# Substitutions in a minibinder against an Actinomycetes NUDIX domain-containing protein

Target, the NUDIX domain-containing protein: MARGAVGIEVIARAVVRTPDGLLLARMRGADWWFLPGGHVEPGEPVVAALVRELGEELGLTVPAPAMIGTVESAYVDDGQQRHEVNLVFAVDVADGEFVALEPHLEFGVVPVEALGDVEIRPATLGRAVRAWLDDARPFAVVLPAGQTA

Starting binder: QSIKKLMKILINKLDMFVKKYGVDVDIDELREAAEEGEDYEKVAEKMKEILSKIDPSDEDKDVVENFMELVEELQEEAGGEEGEEEEEEEEEEQ

Predicted starting complex, target first:
């Protein structure tokens, strides 16, 4: 059993809606985006992790986030196997105000009609979010049973 | 208005550091000063004073340093409303 180095990561993610579009994150210098959020810590409820991470990263106050779906993903990052379960919430920021509080992250607001012009990773999450914006149907995307994480 | 909202966001982040590192300070006084809309430059200066009392862990060093820069930028913006002339003087001295 050589899986001792691979853990399962539970990540709280937010579709952050502003008047001008979705607020997305990227690592400084990257050409692809991801949903703001972060790891759920041991003993921490998922919604608490979301509120904490959005406060830490963006200074947002997050009233009543609504869970909208889940996305399981697995990938190799710099030679390391990763296995994530993303719990995804909708968050509305009516005044569009935020502060980039994490020096290694960049944030941008992408108009909904321009989401097809940017890369959101993981791609399965990006597709699920775009579909959700169109029809508001909750989503659940999981790995096929025969796929190793 | 924008300055007030941004200042409140920064004060909330400061409160997180204060609680994490056990700094003995009354954050509510700072919140009240920001809400009243008085001298934001002095509020920012007080925030910098509080931040200087924190000896951040290795994990937090970059975030605290970045946060100090954000407070300094907002302090300058608050003074810039009054001090366009001060900014011009600084540029002339260069």
């Amino acid at each position: 059993m050589a899986r001792g180095a691979v853990g399962i990561e539970v990540i709280a993610r937010a579709v952050v809606r502003t008047p001008d579009g979705l607020l997305l994150a990227r690592m400084r210098g990257a050409d692809w985006w991801f949903l703001p959020g972060g790891h759920v810590e041991p003993g921490e409820p998922v919604v608490a992790a979301l509120v904490r991470e959005l406060g830490e990263e963006l200074g947002l106050t997050v009233p009543a986030p609504a869970m909208i779906g889940t996305v399981e993903s697995a990938y190799v990052d710099d030679g390391q196997q990763r296995h994530e379960v993303n719990l995804v919430f909708a968050v509305d920021v009516a005044d569009g105000e935020f502060v980039a509080l994490e020096p290694h992250l960049e944030f941008g607001v992408v108009p909904v009609e321009a989401l097809g012009d940017v890369e959101i990773r993981p791609a399965t999450l990006g597709r699920a979010v775009r579909a959700w914006l169109d029809d508001a149907r909750p989503f659940a995307v999981v790995l096929p049973a025969g796929q190793t994480a | 208005q924008s300055i007030k909202k941004l200042m409140k966001i920064l004060i909330n982040k400061l409160d997180m550091f204060v609680k994490k590192y056990g700094v003995d300070v009354d954050i509510d006084e700072l919140r009240e000063a920001a809400e009243e809309g008085e001298d934001y430059e002095k509020v920012a200066e007080k925030m910098k004073e509080i931040l200087s009392k924190i000896d951040p862990s290795d994990e937090d060093k970059d975030v605290v340093e970045n946060f100090m820069e954000l407070v300094e930028e907002l302090q300058e913006e608050a003074g810039g409303e009054e001090g366009e002339e001060e900014e011009e003087e600084e540029e002339e001295e260069q």

All structures and binding changes described here are computed predictions, with none observed in an experiment.

## Round 1: Lys13 to Trp

Problem: What happens when the binder's Lys13, in helix 1, becomes Trp?

Solution: The substitution is predicted to be harmful. Lys13 hydrogen-bonds to the backbone of target Glu56 and rests against target Leu101, whereas the variant cannot be placed reliably. A bulky, neutral ring may suit this site less than a flexible, positive chain. The starting design remains the parent, the best design so far.

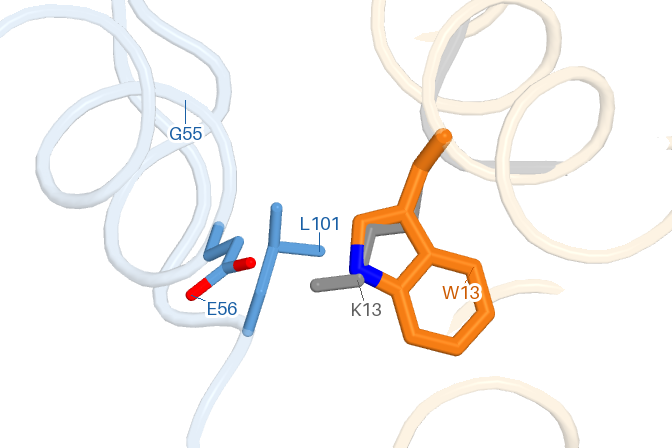
Lys13 to Trp, overlaid on the parent's pose near target Glu56 and Leu101, with the old side chain gray, the new one orange and target residues blue. Dashes in these pictures mark polar contacts in a single prediction; the description keeps to bonds found in a majority of the models.

## Round 2: Lys5 to His

Problem: Can His stand in for the binder's Lys5, also in helix 1?

Solution: His is predicted to be harmful and is not kept. Lys5 forms a salt bridge with target Asp95 and lies against Glu97. The variant's pose is uncertain, but shorter, mostly uncharged His probably serves this acidic loop poorly.

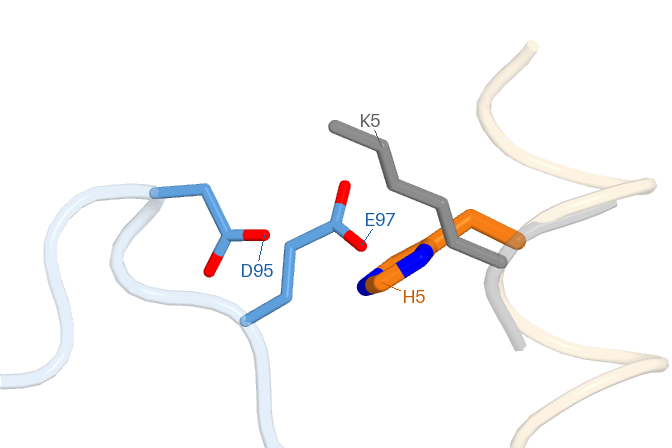
Lys5 to His, overlaid on the parent's pose near target Asp95 and Glu97.

## Round 3: Lys5 to Tyr, Leu10 to Ile, Asp62 to Glu

Problem: How does the binder fare with Tyr5, Ile10 and, in helix 4, Glu62?

Solution: The set is predicted to be harmful and is dropped. In the parent, Leu10 grazes target Val99 and Leu101, and Asp62 brushes Pro103. No dependable pose emerges. Tyr cannot make Lys5's salt bridge, though no single substitution can be blamed.

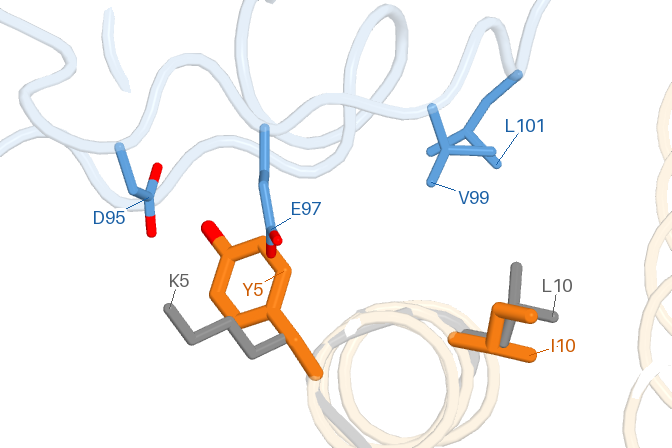
Lys5 to Tyr and Leu10 to Ile, overlaid on the parent's pose near target Asp95, Glu97, Val99 and Leu101.

## Round 4: Lys13 to Val

Problem: Does compact Val suit binder position 13?

Solution: Val is predicted to be harmful, so Lys stays. The variant has no reliable pose. Val presumably lacks the reach and charge that Lys brings to target Glu56.

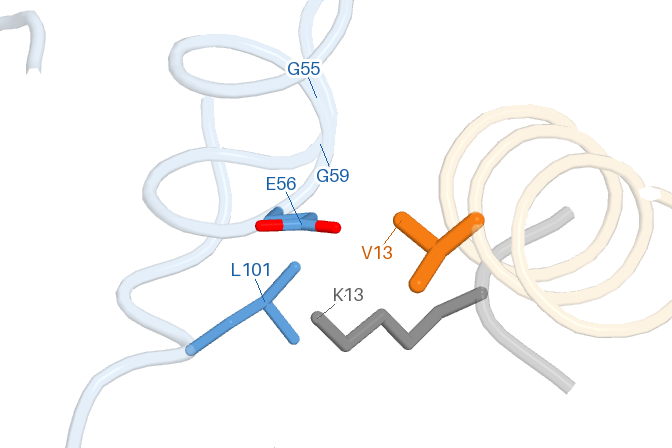
Lys13 to Val, with target Gly55, Glu56, Gly59 and Leu101.

## Round 5: Asn66 to Phe

Problem: What does Phe do in place of Asn66 in the binder's helix 4?

Solution: It is predicted to be helpful and joins the parent. Asn touches only target Pro103, while Phe lies across Leu101, Glu102 and Pro103. Its broad ring likely covers more of this loop's nonpolar surface.

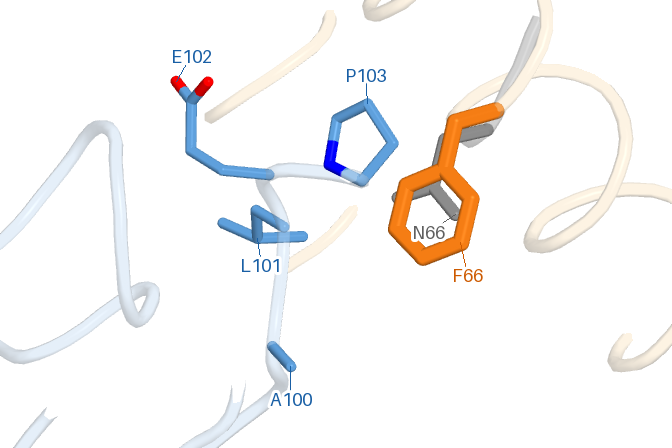
Asn66 to Phe, with target Leu101, Glu102 and Pro103.

## Round 6: Leu6 to Phe

Problem: How does the binder respond when Leu6, in helix 1, becomes Phe?

Solution: This substitution is predicted to be helpful and is carried forward. Leu only skims target Val99, but Phe settles against it, plausibly filling a gap between hydrophobic surfaces.

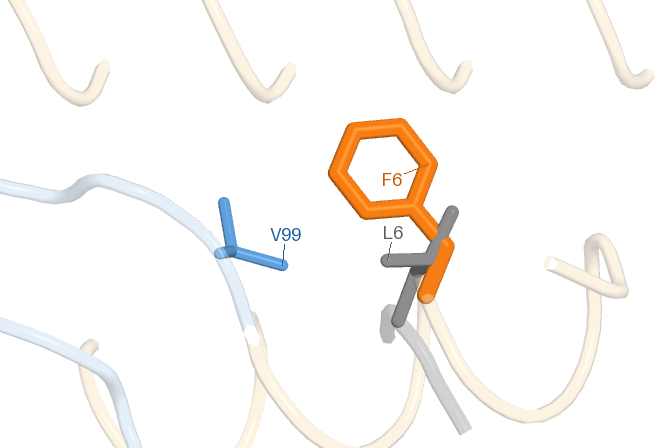
Leu6 to Phe, with target Val99.

## Round 7: Leu10 to Glu

Problem: What follows from making the binder's Leu10 a Glu?

Solution: Glu is predicted to be very harmful and is discarded. Leu's light touch on target Val99 and Leu101 hardly explains so large an effect, and the variant's pose is unresolved. A charge may be costly beside these hydrophobic residues, or may unsettle the binder's fold.

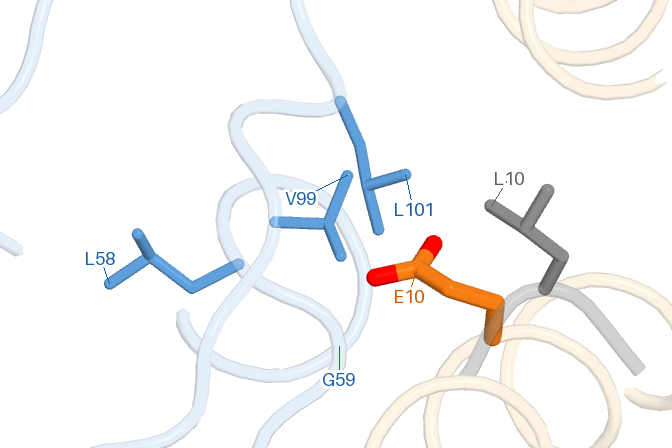
Leu10 to Glu, overlaid on the parent's pose near target Val99 and Leu101.

## Round 8: Ile9 to Leu

Problem: Does it matter whether binder position 9, in helix 1, is Ile or Leu?

Solution: The swap is predicted to be harmless, with no clear gain, so Ile stays. Both isomers sit against target Gly59, Phe98 and Val99. Binder Asn12 gains a hydrogen bond to the Gly59 backbone and binder Phe67 meets target Leu101, without evident benefit.

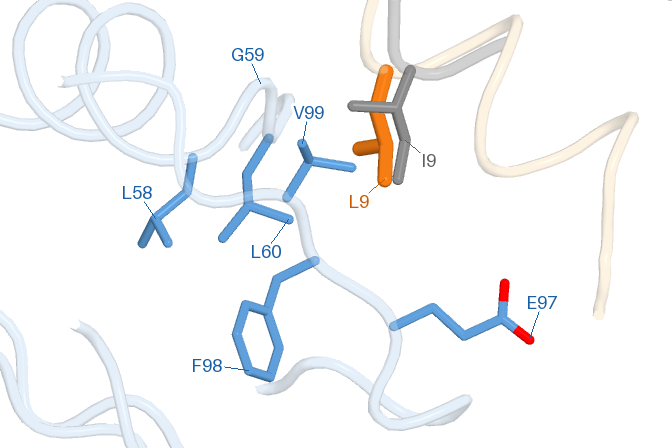
Ile9 to Leu, with target Gly59, Phe98 and Val99.

## Round 9: Lys13 to Arg

Problem: How does Arg compare with Lys at binder position 13?

Solution: Arg is predicted to be helpful and enters the parent. It packs against target Glu56 and Leu101, although Lys's backbone hydrogen bond disappears. Taken with Trp and Val, this suggests that a long, positive side chain matters more than that bond.

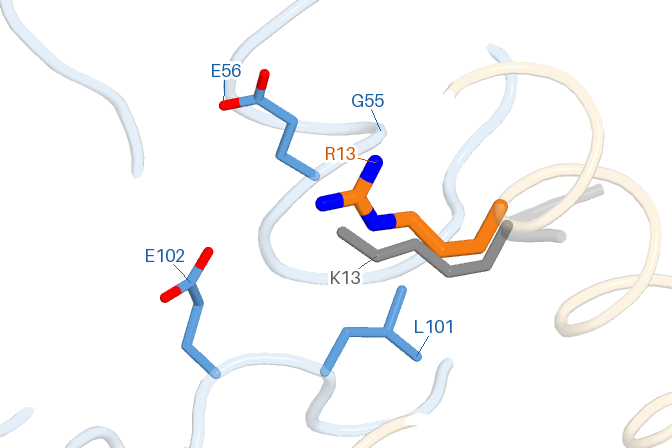
Lys13 to Arg, with target Glu56 and Leu101.

## Round 10: Gln1 to Ile, Ile9 to Thr, Glu92 to Ala

Problem: What comes of giving the binder Ile1 at its N-terminus, Thr9 and, in helix 5, Ala92?

Solution: Together they are predicted to be helpful, and all are kept. Gln1 has no lasting contact, whereas Ile1 lies along target Glu97, Phe98 and Val99. Position 9 shifts from target Gly59, Phe98 and Val99 to Leu101, and position 92 stays clear of the target.

Binder Lys5 trades packing on Glu97 for a hydrogen bond to its backbone, and binder Asn12 now rests on Gly59 and hydrogen-bonds to its backbone. The credit belongs to the set.

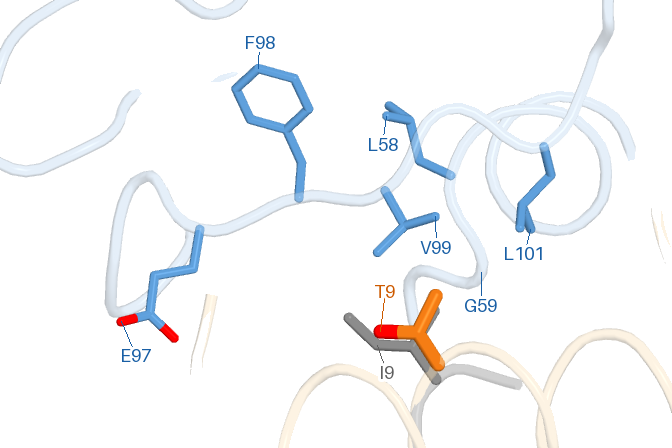
Ile9 to Thr, with target Gly59, Phe98, Val99 and Leu101.

## Round 11: Met16 to Ser

Problem: What is the effect of Ser in place of Met16 in the binder's helix 1?

Solution: The predicted effect is harmful, and Met is retained. Met lies against Arg52, Gly55 and Glu56 in a target helix, which Ser seems too short to reach. Binder Ile1 also loses target Phe98 and Val99. New contacts, including a salt bridge from binder Lys5 to target Glu97, evidently do not compensate.

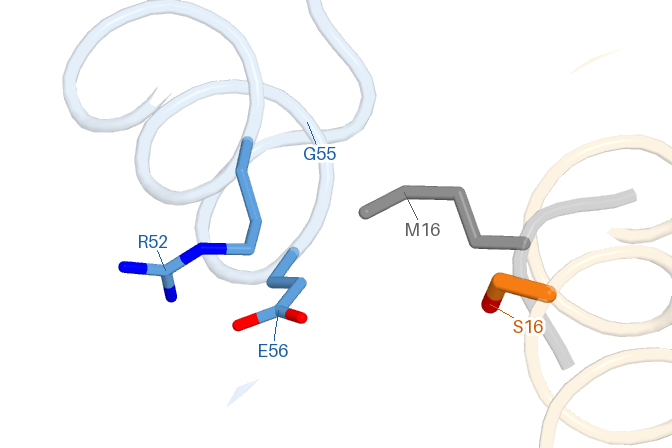
Met16 to Ser, with target Arg52, Gly55 and Glu56.

## Round 12: Asp15 to Ala, Arg31 to Leu, Phe66 to His

Problem: How do Ala15 in helix 1, Leu31 in helix 2 and His66 affect the binder?

Solution: This combination is predicted to be very harmful and is set aside. It yields no trustworthy pose. Of the replaced residues, only Phe66 steadily touches the target, so the more polar His is a suspect, but the others could affect the fold.

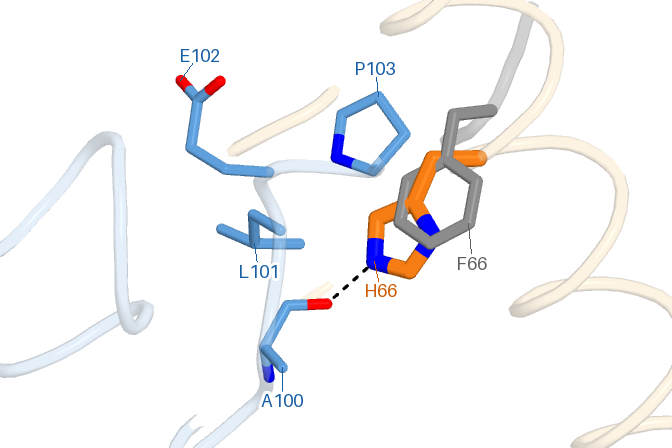
Phe66 to His, with target Leu101, Glu102 and Pro103.

## Round 13: Leu10 to Glu

Problem: How does Glu at binder position 10 fare in the current parent?

Solution: Again it is predicted to be very harmful, and Leu stays. Leu now grazes only target Leu101, and the variant has no settled pose. The repeat suggests that this position needs nonpolar character despite its sparse contact.

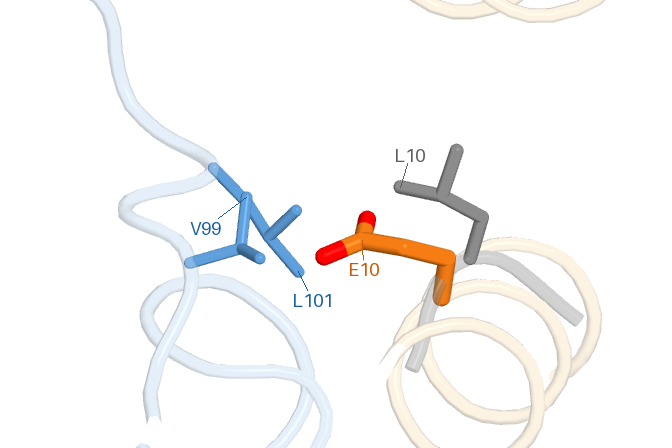
Leu10 to Glu, overlaid on the parent's pose near target Val99 and Leu101.

## Round 14: Ile1 to Ser, Met16 to Arg, Ala92 to Glu

Problem: What happens when the binder takes Ser1, Arg16 and Glu92 together?

Solution: The trio is predicted to be very harmful and is not adopted. Ser1 loses Ile's hold on target Glu97, Phe98 and Val99. Arg16 only brushes target Val51, Arg52, Gly55 and Glu56, perhaps repelled by Arg52, while position 92 still makes no steady contact. Binder Lys5 gains a salt bridge to Glu97, but it and Asn12 lose their hydrogen bonds to the target backbone. The causes cannot be separated.

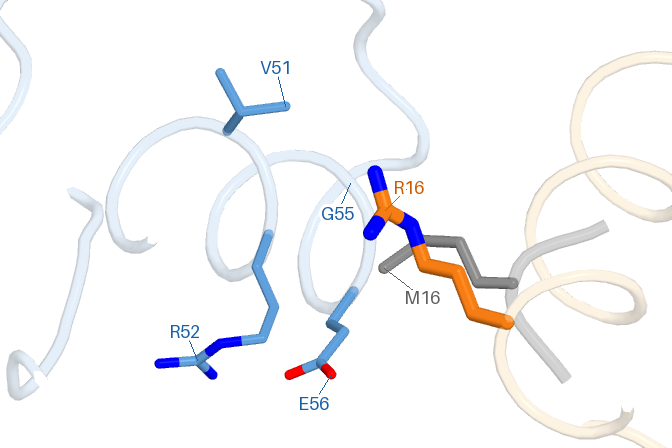
Met16 to Arg, with target Val51, Arg52, Gly55 and Glu56.

## Round 15: Ile1 to Tyr

Problem: Can Tyr take over from the binder's Ile1?

Solution: Tyr is predicted to be harmful, leaving the parent unchanged. It keeps contact with target Glu97 but loses Phe98 and Val99, suggesting that compact Ile fits better. Binder Thr9 and Val63 pick up target Val99 and Pro103 respectively, apparently too little to offset this.

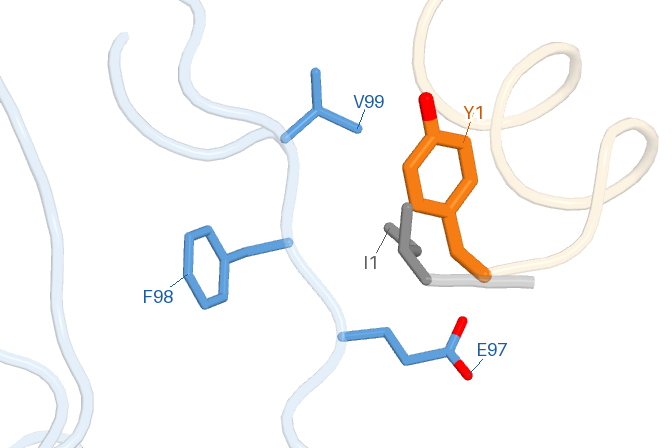
Ile1 to Tyr, with target Glu97, Phe98 and Val99.

## Round 16: Phe66 to Ile

Problem: How does Ile compare with Phe at binder position 66?

Solution: Ile is predicted to be harmful, so Phe remains. Like the original Asn, Ile touches only target Pro103, giving up Leu101 and Glu102. Hydrophobicity alone seems insufficient without the ring's reach.

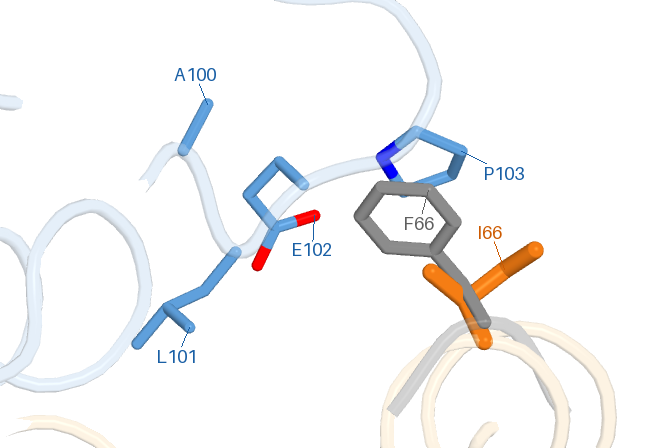
Phe66 to Ile, with target Leu101, Glu102 and Pro103.

## The final design

The best design comes from round 10 and carries Gln1 to Ile, Leu6 to Phe, Ile9 to Thr, Lys13 to Arg, Asn66 to Phe and Glu92 to Ala. It is predicted to bind far better than the start, with a confidently modelled interface.

Final binder: ISIKKFMKTLINRLDMFVKKYGVDVDIDELREAAEEGEDYEKVAEKMKEILSKIDPSDEDKDVVEFFMELVEELQEEAGGEEGEEEEEEEEAEQ

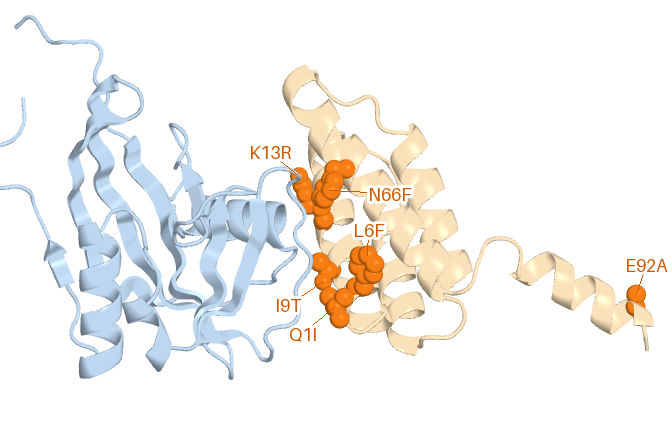
The final complex, with the target pale blue, the binder pale orange and side chains that differ from the start as orange spheres.

## What this target wants from a binder

The predictions favor nonpolar cover for the target's loop from Glu97 to Pro103: compact Ile at binder position 1, Phe6 against Val99, and Phe66 across Leu101 to Pro103. Binder Thr9 and Leu70 add packing there.

They also favor long, positive side chains near the target's acidic residues, with binder Lys5 at Asp95 and Arg13 at Glu56. Binder Met16 supplies a long, neutral chain against the target helix, and Asn12 hydrogen-bonds to the backbone of target Gly59.

In the binder, the predictions argue most strongly against Glu10, and also against Tyr1, His5, Trp13, Val13, Ser16 and Ile66.